How can a small helical protein cover exposed aromatic rings while also satisfying the histidines and charged groups among them? That is the problem this site on a DinB-like domain-containing protein poses for a 75-residue minibinder. All structures and binding effects described here are computed; none is measured.

Target: MSISKPSTAKTSDKKKTPDEQVPLRKQLISLLHGGQAHATFDEVINDFPANLRGTVPANLPYSAWQILEHLRITQRDILNFSAPPTGGYHGMKWPEEYWPKSPQPPATNSWDQCIAAIRSDAEHFHSLIENPNSDLYKPFRWGDGQNLLREALLVADHNAYHLGELLVIRRLLGAWPK

Starting binder: GLTMSPEEFAALDPDEAMRYLFREIRRYARRGESPQAALDAVIEDFEASDAAVILARDAVHEYEIFADRPGFFDD

The predicted pose of the binder on its target:
Amino acid sequence: MSISKPSTAKTSDKKKTPDEQVPLRKQLISLLHGGQAHATFDEVINDFPANLRGTVPANLPYSAWQILEHLRITQRDILNFSAPPTGGYHGMKWPEEYWPKSPQPPATNSWDQCIAAIRSDAEHFHSLIENPNSDLYKPFRWGDGQNLLREALLVADHNAYHLGELLVIRRLLGAWPK
Amino acid sequence: GLTMSPEEFAALDPDEAMRYLFREIRRYARRGESPQAALDAVIEDFEASDAAVILARDAVHEYEIFADRPGFFDD
């Protein structure tokens, strides 16, 4: 509970307030980079053995490829919802278009291409948050109340969940660096 | 109730089981029921193994992420 009543005499907006969202932008970017409470994306995927990328461990429903590609797909959906291309946001069919078709990467270069896309889309998404002209709180006109803050928290939360799964898969396969 | 018998579900590979569970969550949502109700039905009706419980929880999490997208419930 707030300790005091609003102070109408002390609002800072009267004096050409700078971007008041800078502290929040910084915290969101820090959260999205990771490494504060758990392993980072880079730590989890670094030198992942090629022959194990399509292996589904016993008692788990996903391979590393399935999780990695799912992360790419969902992050891109969040980016497109936050900054739709020309013509507006066009949704994908859930669940079929949110997951790859096979536990195996479809081609030799699929893993590296997926990682490159994840990094490129993350850079783009981070730039939306870092842009002082974006309002983290303003609802998207094409949404149902969602704003950039909500999408940033969503992608951070979803990425952390699946990075945890990916780390466990890697350990179960005996492929986590010692 | 669920659209699959326990015997049919047990015969699915993990990928097929995951897709089925996602579709059941969507079906429950179209009826105005919560994702938790779908999860409870899976646990009750399938004598859920640890693997089935993991799949069902993953399906609930994924639903919560994307259910607010325009067109999410379209066929």

Each step edits the working design, meaning the best binder so far.

## Step 1

Q: What follows from P14N and F22W in helix 2, with F72V in the terminal loop?

A: Predicted affinity rises sharply, and this becomes the working design. Binder Asn14 replaces packing against target Pro61 with a hydrogen bond to its backbone. Binder Trp22 keeps only target Trp94 as a partner, while Val72 pairs backbones with that tryptophan and touches target Tyr98. The new bonds may anchor the binder, but no edit is isolated.

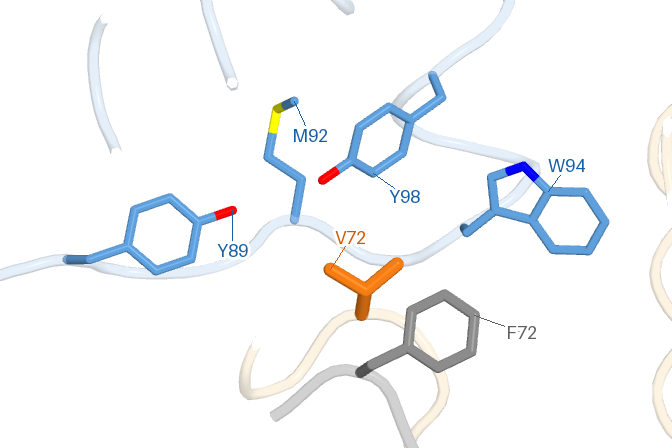
F72V near target Trp94 and Tyr98, with the old side chain gray, the new one orange and target residues blue. The close-ups each come from a single predicted structure, whose polar contacts are dashed; the text counts only contacts that most of the models share.

## Step 2

Q: How do the loop edits M4Q and E47P fare with N14D?

A: The variant ranks far worse and is dropped. Binder position 14 loses its bond to target Pro61, and the pose shifts. Unlike asparagine, aspartate cannot donate a hydrogen bond to a backbone carbonyl, a plausible cause, although the loop edits outside the interface may contribute.

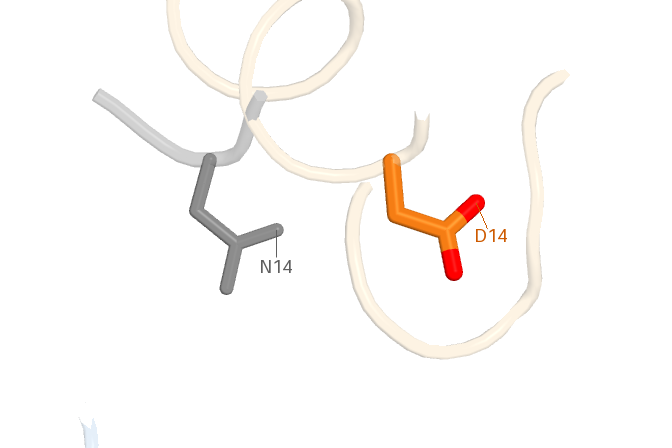
N14D, with the old binder laid onto the new pose.

## Step 3

Q: What about R19W in helix 2, with D50L and A59L in helix 4?

A: The set is predicted to be strongly deleterious and is discarded, with no reliable placement of the binder. Its Arg19 bonds to the backbone of target Trp94 and pairs with target Glu96, a salt bridge tryptophan cannot make. Binder Leu59 might also crowd target Trp94, where alanine fits.

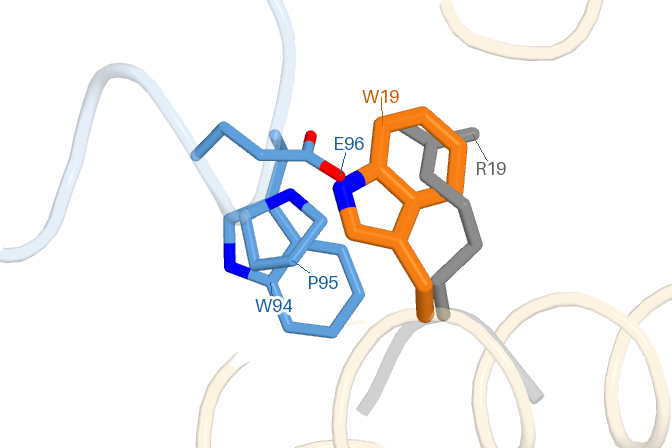
R19W laid onto the earlier pose, beside target Trp94, Pro95 and Glu96.

## Step 4

Q: What happens with D50P and I65F in helix 4, plus the reversal V72F?

A: Predicted affinity falls, so the working design stands. Binder Pro50 rests against target Asn59 and binder Phe65 reaches target His158, but position 72 lets go of target Trp94 and Tyr98. Losing the backbone pairing probably outweighs the added packing.

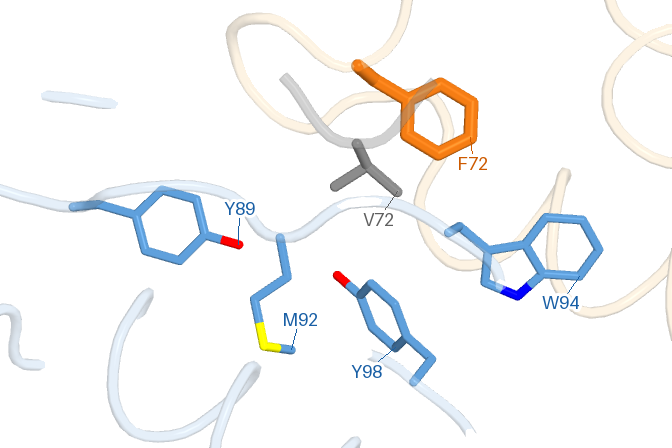
V72F with target Tyr89, Met92, Trp94 and Tyr98.

## Step 5

Q: Suppose helix 4 gives up two acids through D50S and E62R?

A: A much weaker binder is expected, and neither edit is kept. The variant's position is uncertain. Binder Asp50 only grazes the target, whereas Glu62 hydrogen-bonds to target His70, Trp94 and His158, suggesting that a long cation suits this cluster poorly.

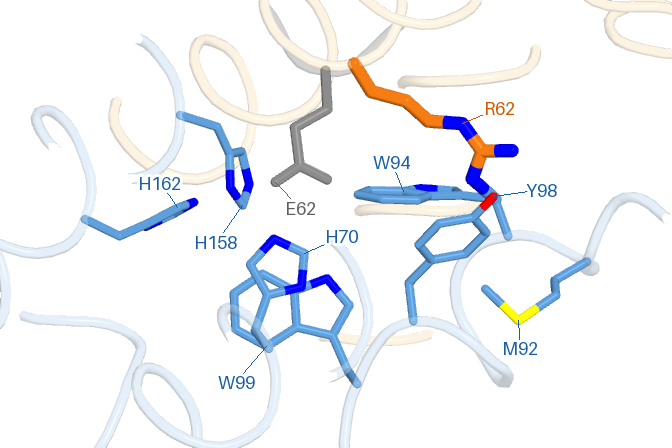
E62R among target His70, Trp94, His158 and His162.

## Step 6

Q: How do I54T, D58F and E62Y, all in helix 4, perform?

A: Predicted affinity decreases steeply, and the edits are dropped. Binder Tyr62 still bonds to the target histidines, and Thr54 still meets target Pro61. Binder Phe58 packs more widely but forfeits aspartate's hydrogen bonds to target Tyr62 and Tyr161, which may be the main cost.

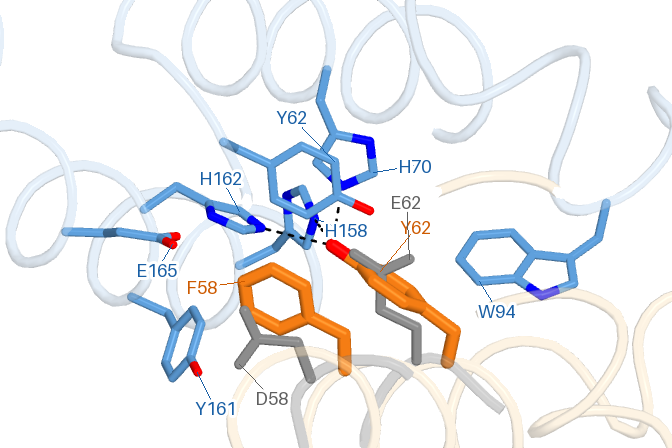
E62Y and D58F near target Tyr62, His70, His158 and Tyr161.

## Step 7

Q: What comes of R19L in helix 2, with I54V and L55K in helix 4?

A: This design ranks far worse and is set aside, without a dependable structure for the complex. Likely liabilities are removing the salt bridge to target Glu96 and putting a charge where binder Leu55 covers target Pro61 and Tyr62.

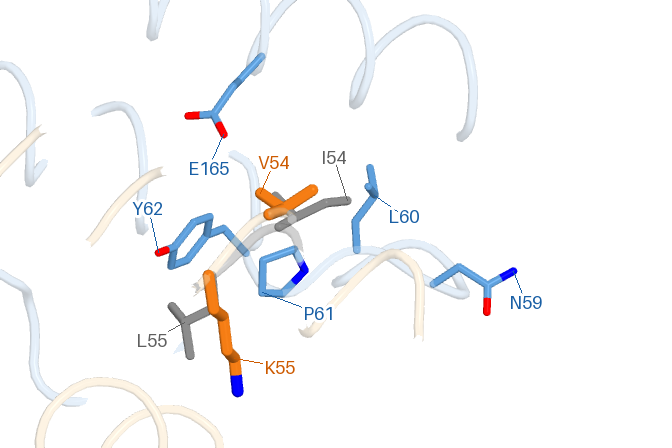
I54V and L55K beside target Pro61 and Tyr62.

## Step 8

Q: What if M18Y in helix 2 accompanies the charge reversal D58K?

A: Predicted affinity falls heavily, so neither stays. Binder Lys58 turns a like-charge encounter with target Glu165 into a salt bridge, but sacrifices the tyrosine hydrogen bonds. Binder Tyr18 leaves the target's Trp94, Pro95 and Trp99, which flexible methionine covers. The charge pair apparently cannot repay these losses.

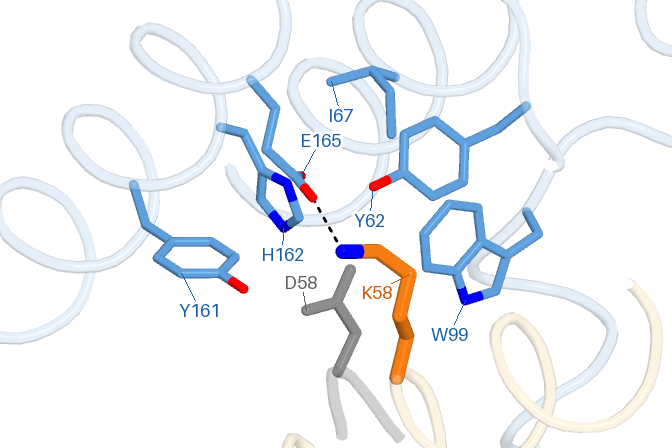
D58K near target Tyr62, Tyr161 and Glu165.

## Step 9

Q: Where do M18V, R19I and I54Y lead?

A: They are predicted to be highly deleterious and are not retained. Binder Val18 misses the target tryptophans, Ile19 loses target Glu96, and Tyr54 leaves target Pro61. Binder Arg23 takes over the salt bridge, seemingly without making up the difference.

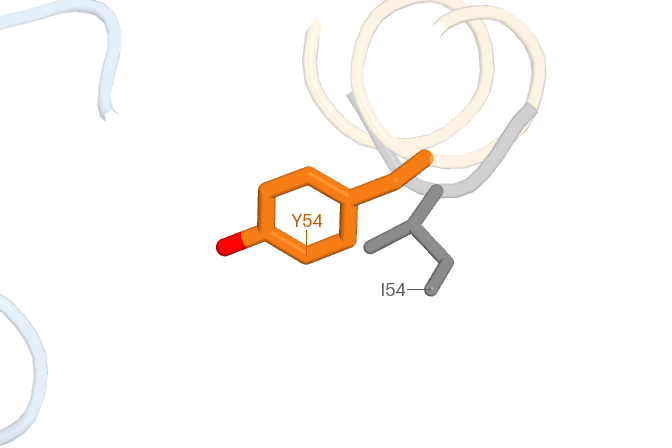
I54Y, with the old binder superimposed on the new pose.

## Step 10

Q: How does M18S fare with A51L in helix 4 and D68E in the terminal loop?

A: The variant is expected to bind far more weakly and is rejected. With its placement unresolved, only the old contacts offer clues. Binder Ala51 pairs backbones with target Asn59, perhaps leaving no room for leucine. Serine removes methionine's nonpolar surface, and glutamate might overshoot target Gln146 and Arg150.

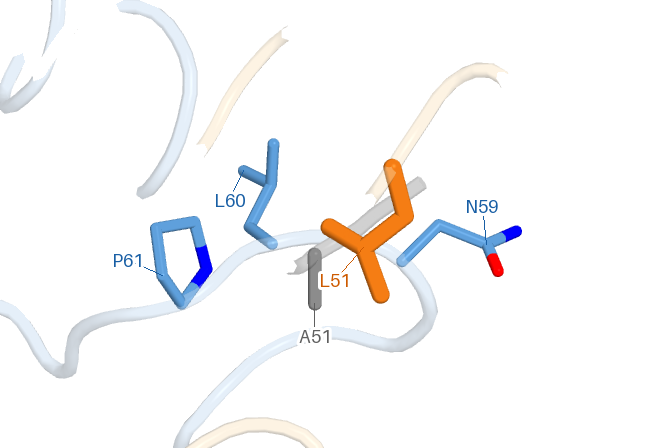
A51L beside target Asn59, Leu60 and Pro61.

## Step 11

Q: What is the effect of A52G, I54V and E62H in helix 4?

A: Predicted affinity increases, and all three enter the working design. Binder His62 keeps hydrogen bonds to target His70 and His158, and trades the bond to target Trp94 for one to His162. A compact ring that both donates and accepts may suit this cluster. Credit remains shared with binder Val54, still on target Pro61, and Gly52, which makes no lasting contact.

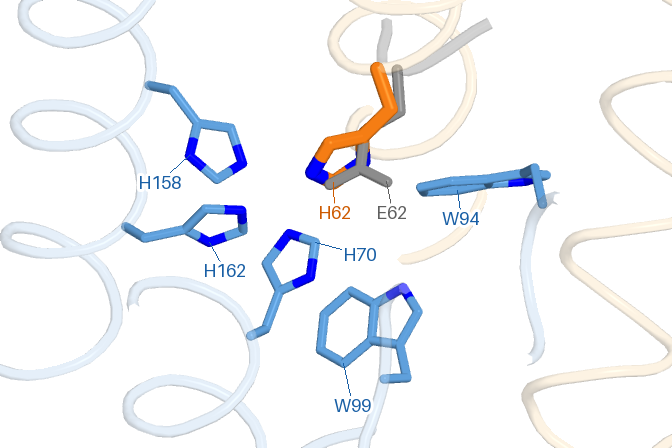
E62H among target His70, Trp94, His158 and His162.

## Step 12

Q: What do R31A in helix 2, A38V in helix 3 and A67G in the terminal loop do?

A: Together they are predicted to be neutral, leaving the working design unchanged. None of these positions engages the target steadily, before or after.

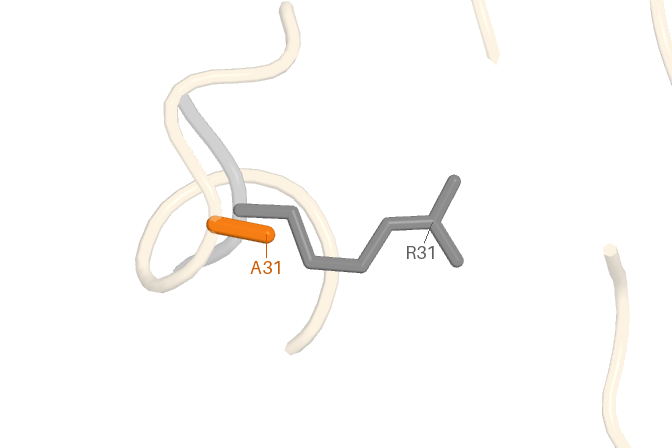
The R31A site on the binder.

## Step 13

Q: And R31A combined with I25M in helix 2 and E47D in a loop?

A: The combination ranks worse and is dropped. All three lie outside the interface, and the small contact changes elsewhere do not explain the result.

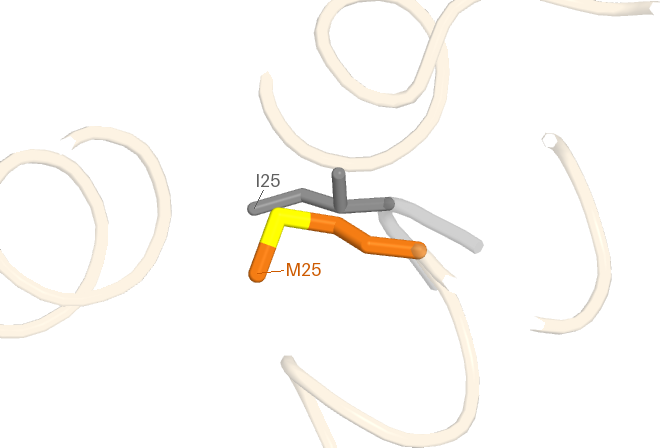
The I25M site on the binder.

## Step 14

Q: What happens when A38V and E47D are paired?

A: Predicted affinity decreases greatly, and both are discarded. Neither contacts the target, though binder Asp15 and Phe66 lose packing with target Pro95 and Ile78, respectively. E47D also appears in the previous loss, which makes it a suspect, but the mechanism is unclear.

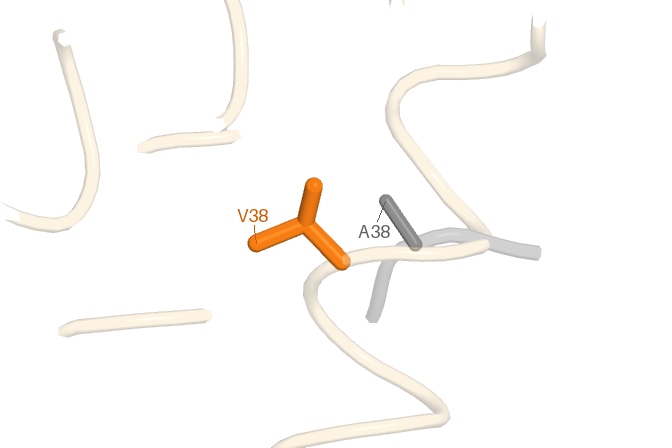
The A38V site on the binder.

## Step 15

Q: How does I43L in helix 3 perform alongside A67G?

A: The result is expected to be a stronger binder and becomes the working design. Neither residue holds the target directly, but binder Phe73 now lies against target Trp94. Altered helix packing or a more flexible loop could be responsible.

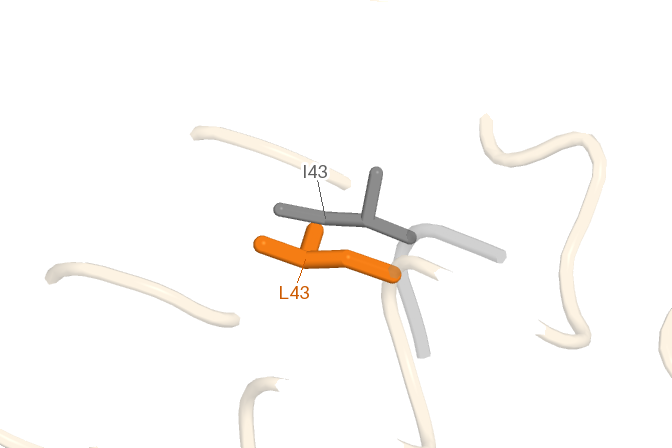
The I43L site on the binder.

## Step 16

Q: What follows from N14I in helix 2, with V54I and D58W in helix 4?

A: Predicted affinity falls sharply, and the edits are not kept. No trustworthy binding arrangement emerges. Binder Ile14 cannot reproduce asparagine's bond to target Pro61, and tryptophan is probably a poor substitute for the small acid bonded to target Tyr62 and Tyr161.

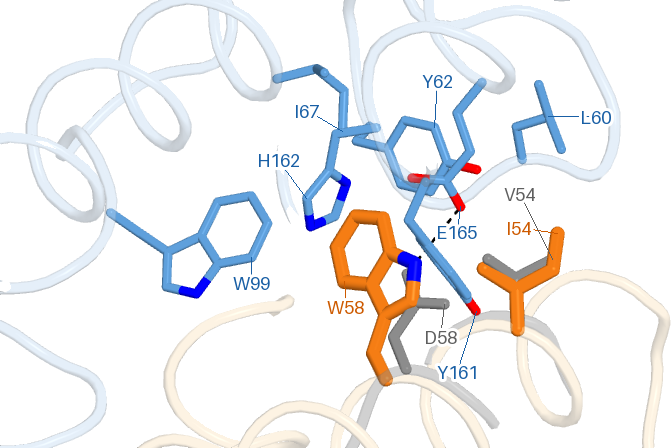
D58W and V54I near target Leu60, Tyr62, Trp99 and Tyr161.

## What this target wants

The best design comes from step 15 and ranks far better than the start. It carries P14N, F22W, I43L, A52G, I54V, E62H, A67G and F72V.

Final binder: GLTMSPEEFAALDNDEAMRYLWREIRRYARRGESPQAALDAVLEDFEASDAGVVLARDAVHHYEIFGDRPGVFDD

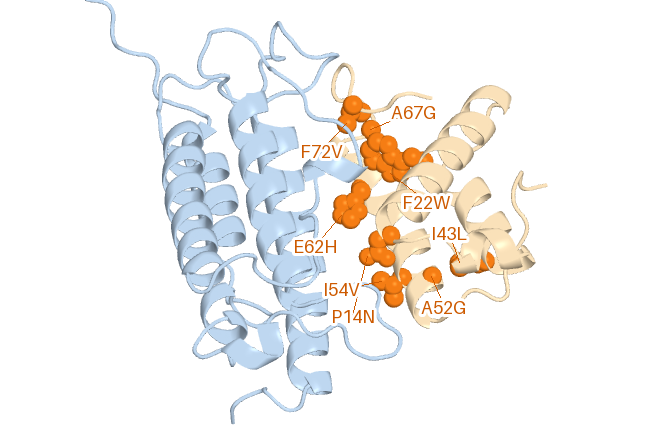
The final complex, with the target pale blue, the binder pale orange and side chains that differ from the start as orange spheres.

Because edits come in groups, individual preferences are inferences. On binder helix 2, the predictions favor a hydrogen-bond donor at 14 for the backbone of target Pro61, flexible methionine at 18 against the target tryptophans, and arginine at 19 for target Glu96.

On helix 4, they favor a small residue at 51, aliphatic side chains at 54 and 55 over target Pro61, aspartate at 58 for the target tyrosines, and histidine at 62 for the histidine cluster. In the terminal loop, they favor valine over phenylalanine at 72, with its backbone paired to target Trp94. Binder Phe66, Asp68 and Arg69 supply further packing and salt bridges, though alternatives there are largely unexplored.

The predictions argue against trading hydrogen bonds for bulk, placing positive charges at 55, 58 or 62, and assuming that edits outside the interface are harmless.